# Fitting a minibinder to a DUF6922 protein

The surface covered by this binder was a patchwork of helices and loops, with aromatic and aliphatic side chains lying beside acidic ones. It belonged to the target, a DUF6922 domain-containing protein from Bacteroidota.

Target sequence: MAPKKNITSVFPNYLFWDVDINNLDVVQDYDFIIPLALYMTNKKTFETDIKRLEFFYTPSQIIKSLQKTKELISNEVCHLVATKYKVPVFFRFKVK

Starting minibinder, 64 residues: PSRAEFEEVLALAREVFRQERKDPEEAFYIKLTIIERLMSWSDDDINAFNKKARAIRKEVEAEQ

Folding the sequences together gives this model.
Amino acid sequence: MAPKKNITSVFPNYLFWDVDINNLDVVQDYDFIIPLALYMTNKKTFETDIKRLEFFYTPSQIIKSLQKTKELISNEVCHLVATKYKVPVFFRFKVK
Amino acid sequence: PSRAEFEEVLALAREVFRQERKDPEEAFYIKLTIIERLMSWSDDDINAFNKKARAIRKEVEAEQ
């Protein structure tokens, strides 16, 4: 599937309110896009949110980005992703 | 959103940019608040907000 012209055609633009959304590049900015796309996710919204990411990224890319991100990604998000892709539970930060 | 709410949320954006290096956890929670406000706005209003917020970032960065 060819990449979409603009991130905002797939993702809600309010998630990207503080960046130049017209210059976001699916290939270059994956480590920024992936954590932001899941920023507000929970058990109820996860399947919708992750499907948007799967349009552009493989499970491996998604997992690697979340493991490396400096964004404060909740343990629930990390657990949801690990459960979906059947990999060991991980988290980016030690949040207790 | 009203003009007053638009300016209020822009003030929150300025605070995010002031705090993000100094107190990243505070900036994170303010950022969540902004997103929750924007979720009810039209795409046109969100795009207008994005342009103004990016200008504010440049102002804050110039002051540092």

All structures and outcomes described here were computed predictions, and none was checked by experiment.

At the start, side chains from all three binder helices gathered around the target's W17. Helix 2 also covered target Y14, Y39, M40 and L72, while helix 3 followed the target from N13 to D20. Every swap was made in the binder, and each mutant was compared with the working design, meaning the best one so far.

## 1. A53M

The A53M swap was a predicted loss for binding. A53, in helix 3, had rested against target W17, and with methionine there the binder could not be placed reliably. The space beside the tryptophan was probably too tight for a longer side chain, and alanine stayed.

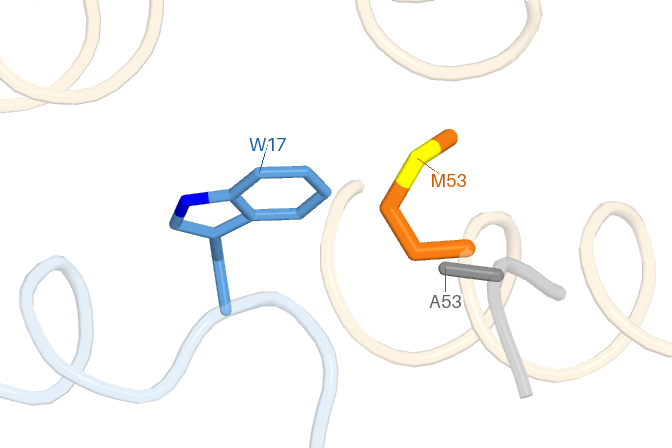
A53M beside target W17, with the old side chain in gray, the new one in orange and the target in blue. In every panel, a dashed line is a polar contact in that particular model; the text follows the consensus of the predictions, so the two can differ.

## 2. F17L and F28M

With F17L and F28M in place, predicted binding was about the same as for the working design. In helix 1, leucine gave up the phenylalanine's packing on target W17 and only grazed D18. In helix 2, methionine kept target Y39 and L72, reached S74 and F93, and added a backbone hydrogen bond to Y39. Binder K31 also gained a salt bridge to target E71. Gains may have offset losses; neither swap was kept.

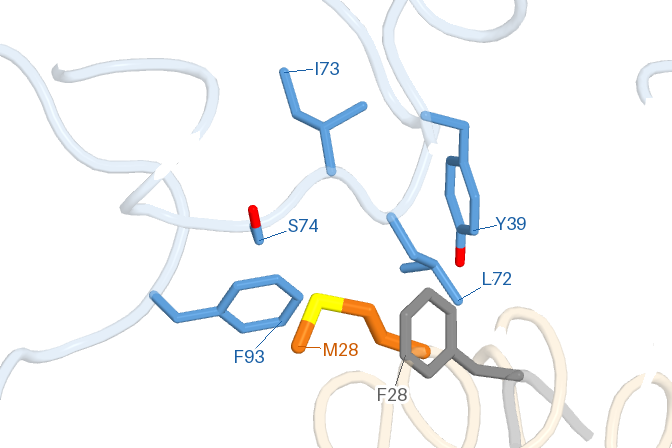
F28M among target Y39, L72, I73, S74 and F93.

## 3. R54K

Once R54K was made, the working design remained the better predicted binder. Arginine in helix 3 had lain against target V19 and D20, whereas lysine only brushed D20, although binder K31 gained a salt bridge to target E71. Keeping the positive charge was evidently insufficient, but the contacts gave no firm explanation.

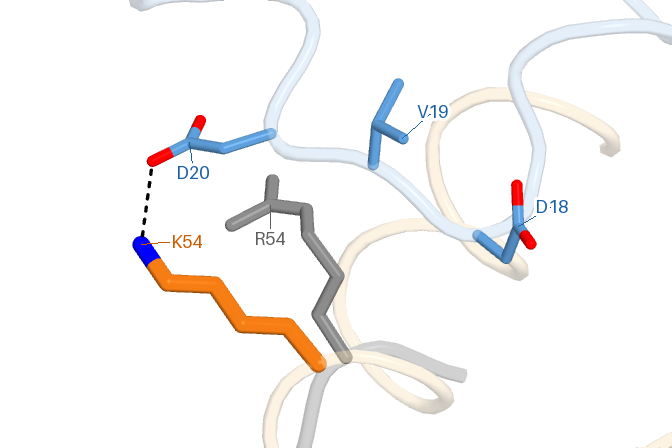
R54K beside target D18, V19 and D20.

## 4. N50F

N50F on the binder sent predicted binding down. N50, in helix 3, had hydrogen-bonded to the target backbone at F16, W17 and V19, and the mutant had no dependable docking position. A phenyl ring cannot replace an amide's hydrogen bonds, which likely contributed. Asparagine was retained.

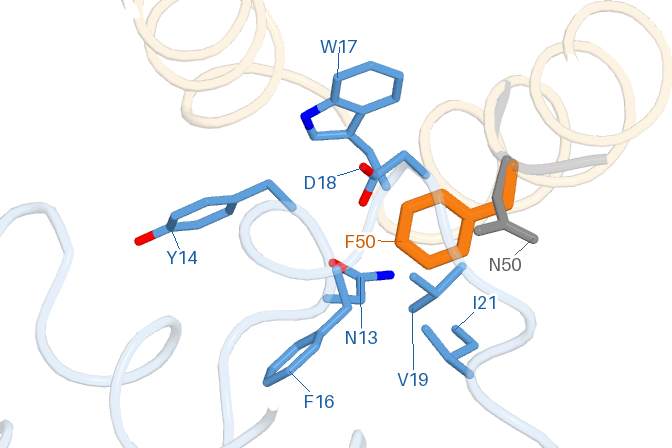
N50F laid onto the earlier design's pose, with target N13, Y14, F16, W17, D18, V19 and I21.

## 5. A13F and R57K

Swapped into the working design, A13F and R57K severely impaired modelled binding and were dropped. A13 in helix 1 had touched target W17, and R57 in helix 3 had formed a salt bridge with target D18. The mutant's placement was uncertain. Crowding of the tryptophan, a poorer charge pairing or both could have been responsible.

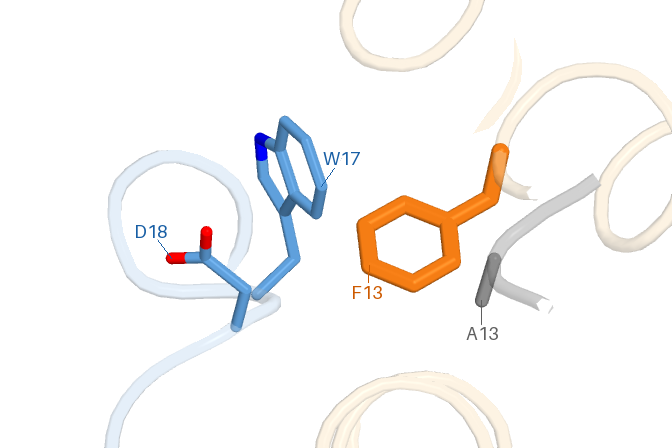
A13F beside target W17 and D18.

## 6. I46N

For I46N, the computed verdict was strongly destabilizing for binding. I46, in helix 3, had sat against target N13 and Y14, and no trustworthy complex emerged without it. Polar asparagine was presumably a poor substitute for hydrocarbon against the tyrosine ring. Isoleucine stayed.

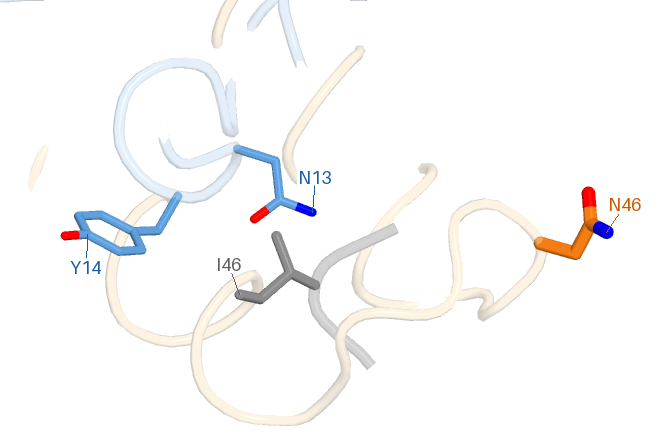
I46N laid onto the earlier design's pose, with target N13 and Y14.

## 7. K31F and I34L

Together, K31F and I34L amounted to a large predicted loss for binding and were discarded. Both original helix 2 residues had flanked target W17, with K31 also pairing with target D18. The mutant's binding geometry was unresolved. Removing a positive charge near an acidic loop plausibly hurt, though leucine's different branching could also have mattered.

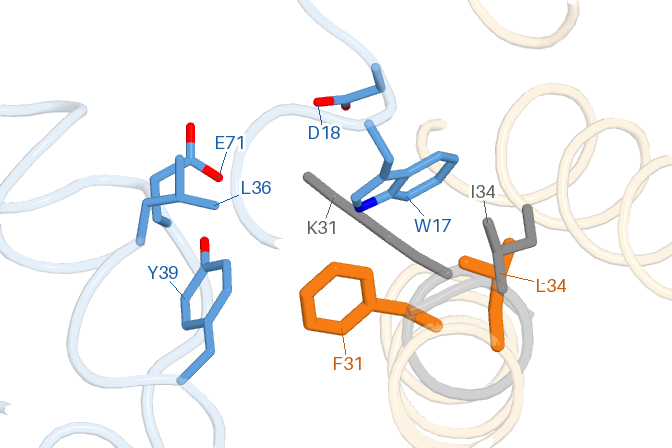
K31F and I34L with target W17, D18, L36, Y39 and E71.

## 8. A13Y and I46S

With A13Y and I46S in place, binding was predicted to be far weaker, and neither was adopted. No convincing arrangement of the complex was found. Tyrosine added bulk where alanine had met target W17, while serine removed hydrophobic surface that had covered target N13 and Y14. Either could have caused the loss.

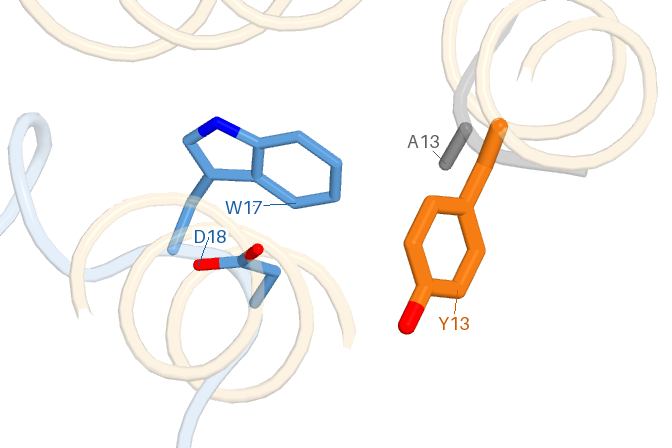
A13Y laid onto the earlier design's pose, with target W17 and D18.

## 9. F28W and I35E

Making F28W and I35E in helix 2 left the working design ahead in predicted binding. Tryptophan kept the packing on target Y39 and L72, hydrogen-bonded to both and reached S74. I35 had contacted target Y14, L15 and M40; glutamate kept M40 and instead met W17, with a hydrogen bond. The cost of a charge in this hydrophobic patch may have outweighed the new bonds, but neither swap was tested alone.

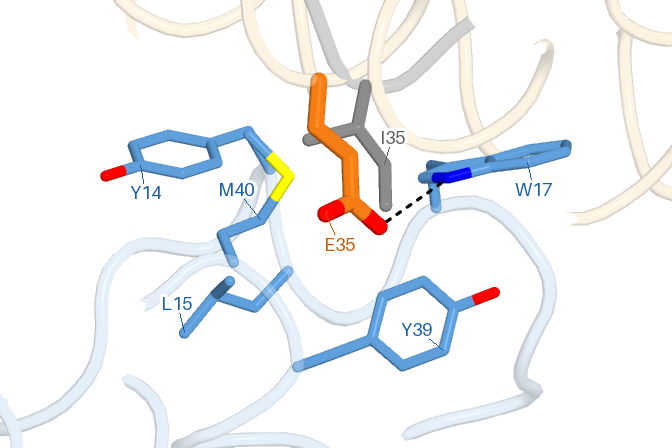
I35E among target Y14, L15, W17, Y39 and M40.

## 10. E25K and M39A

E25K and M39A on the binder left predicted binding flat and were not carried forward. Both lay in helix 2. Position 25 skimmed target L72 with either charge, and alanine still met target Y14 as methionine had. Binder K31 and I35 added contacts with target W17. The full length of methionine seemed dispensable, at least in this pairing.

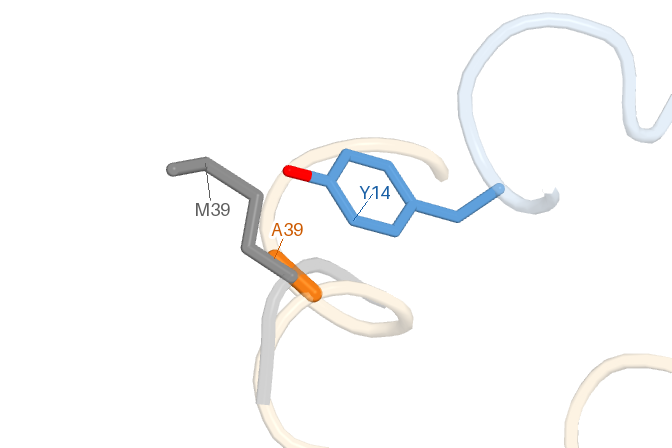
M39A beside target Y14.

## 11. R54P

Introduced into the working design, R54P did not appreciably alter modelled binding, so arginine stayed. Proline lost the packing on target V19 and D20 and made no lasting contact of its own. It also tends to disrupt helices. The contacts did not explain why it was tolerated when lysine was not.

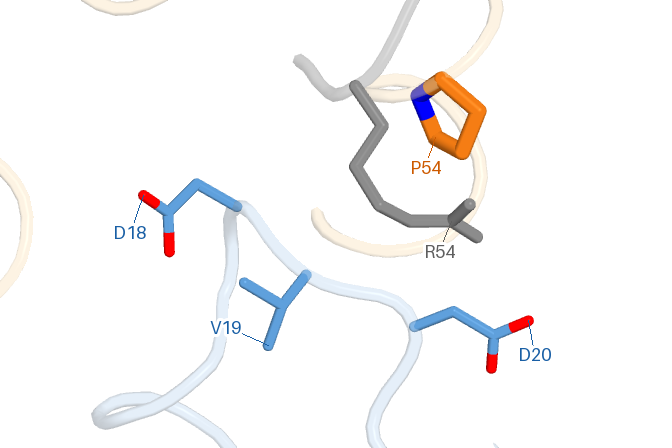
R54P with target D18, V19 and D20.

## 12. L38F

For L38F, the prediction was a strong destabilization of binding. L38, in helix 2, had nestled against target Y14 and W17, and the mutant could not be docked with confidence. Since phenylalanine is also hydrophobic, size or shape was the likely problem. Leucine was retained.

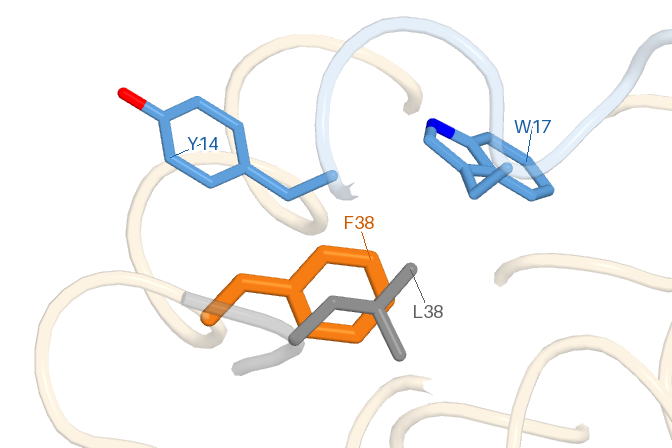
L38F beside target Y14 and W17.

## 13. F28H

The F28H swap was a large predicted gain for binding. Histidine preserved the ring packing on target Y39 and L72, reached F93 and hydrogen-bonded to Y39. Elsewhere in helix 2, K31 gained a salt bridge to target E71, while I35 lost touch with target L15.

The methionine and tryptophan mutants had also hydrogen-bonded to target Y39, though both carried a second swap. A compact polar ring may therefore have mattered as much as the bond itself. This mutant became the working design.

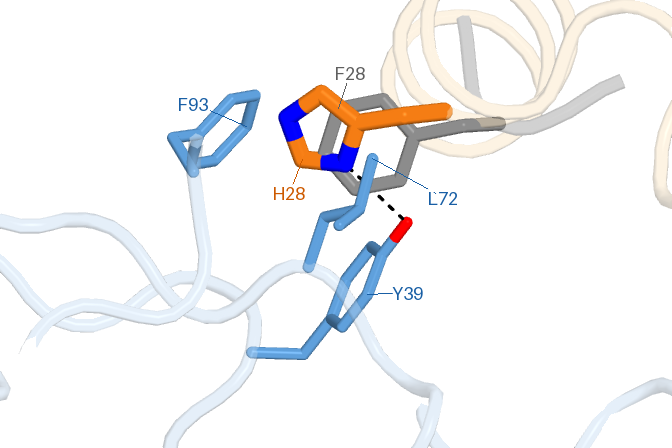
F28H among target Y39, L72 and F93.

## 14. K31L

With K31L in place, computed binding was far weaker than for the new working design. Lysine had lain along target W17 and Y39 and paired with E71. In the mutant the binder shifted, leucine met target L72, I73, S74 and F93, and binder L38 left target Y14. Lysine's long stem and charged tip probably helped hold the binder in register, so it stayed important in the presence of H28. The swap was dropped.

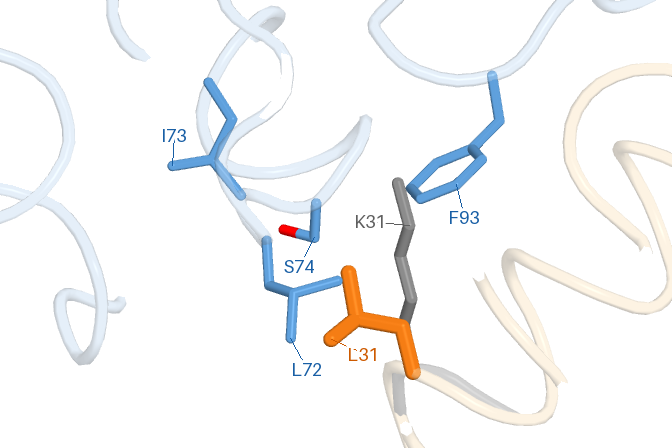
K31L with target L72, I73, S74 and F93, the old binder laid onto the new pose.

## 15. I34M and I46Q

After I34M and I46Q, the working design was still by far the better predicted binder. Both positions kept their target partners, W17 for methionine and N13 and Y14 for glutamine, which also bonded to the Y14 backbone. However, binder L38 lost target W17. Binder N50 traded its bonds to the target backbone at W17 and V19 for N13, and binder R54 bonded to V19 instead. This rearrangement may have cost more than it returned, though neither swap could be singled out.

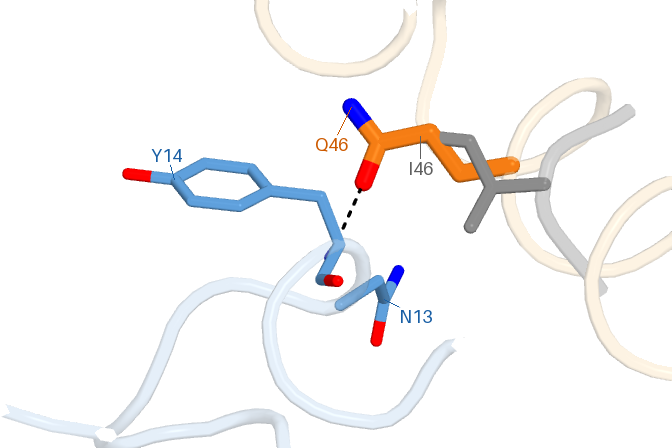
I46Q beside target N13 and Y14.

## 16. E25S

E25S on the binder brought predicted binding down and was not kept. In the working design, E25 of helix 2 now leaned on target F93, which serine scarcely reached. Glutamate's longer stem probably supplied useful packing against the ring.

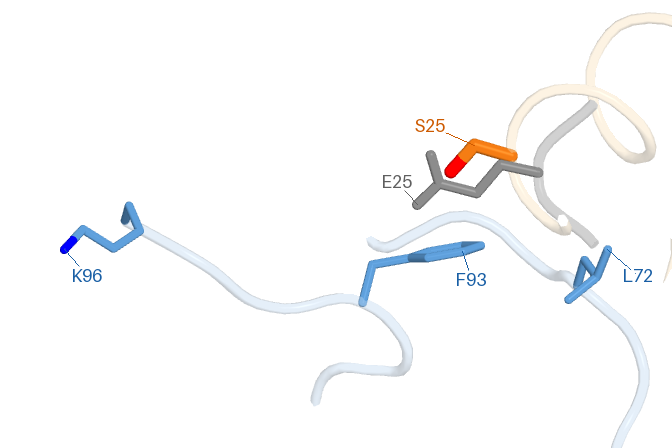
E25S with target L72, F93 and K96.

## 17. E25N

Swapped into the working design, E25N sharply impaired expected binding, and glutamate again stayed. Asparagine lost target F93 and only grazed L72. Over in helix 3, R54 lost target V19 and R57 lost its salt bridge to target D18. These distant changes suggested a wider disturbance than serine had caused.

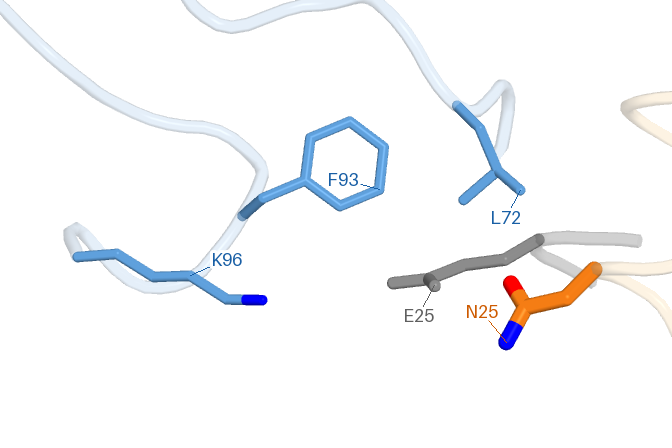
E25N with target L72, F93 and K96.

## 18. L32K and R54M

For L32K with R54M, the computed verdict was stabilizing for binding, and both were kept. Lysine in helix 2 covered target Y39 and M40 as leucine had, presumably using its hydrocarbon stem. Methionine in helix 3 preserved arginine's packing on target D18, V19 and D20. Binder N50 gained a hydrogen bond to the backbone of target I21, and binder R57 exchanged its salt bridge with target D18 for a bond to that residue's backbone. A better fit along this loop may have helped, but the credit belonged to the pair.

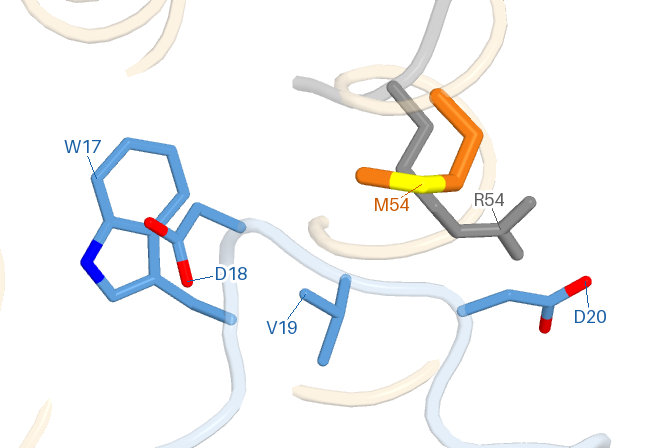
R54M beside target W17, D18, V19 and D20.

## The resulting design and what the target wants

The best design carried F28H, L32K and R54M, and was predicted to bind far better than the start.

Final sequence: PSRAEFEEVLALAREVFRQERKDPEEAHYIKKTIIERLMSWSDDDINAFNKKAMAIRKEVEAEQ

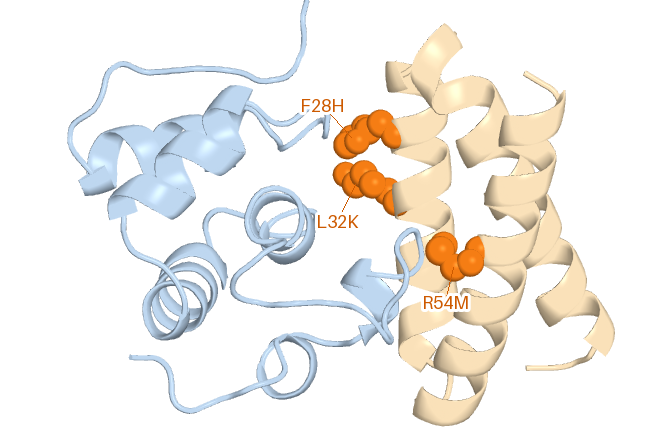
The whole final complex, with the target in pale blue, the binder in pale orange and side chains that differ from the start as orange spheres.

The predictions favored a close-fitting pocket for target W17, built from small A13 and A53, hydrophobic V16, F17, I34, I35, L38 and F49, and the stem of K31. Around it, they favored hydrophobic I46 against target Y14, the N50 amide against the target's loop backbone, and the K31 charge near target D18 and E71.

The clearest single gain came from histidine at binder position 28, facing target Y39, L72 and F93. Alongside it, glutamate at 25 fared better than shorter polar residues. Lysine at 32 and methionine at 54 were favored together, both offering long side chains for packing.

The predictions argued against added bulk at binder positions 38 and 53, and against hydrophobic replacements for K31 or N50. Every mutant with a polar residue at 46 also fared far worse. Large rings at 13 and a negative charge at 35 looked unfavorable too, although those appeared only in paired swaps.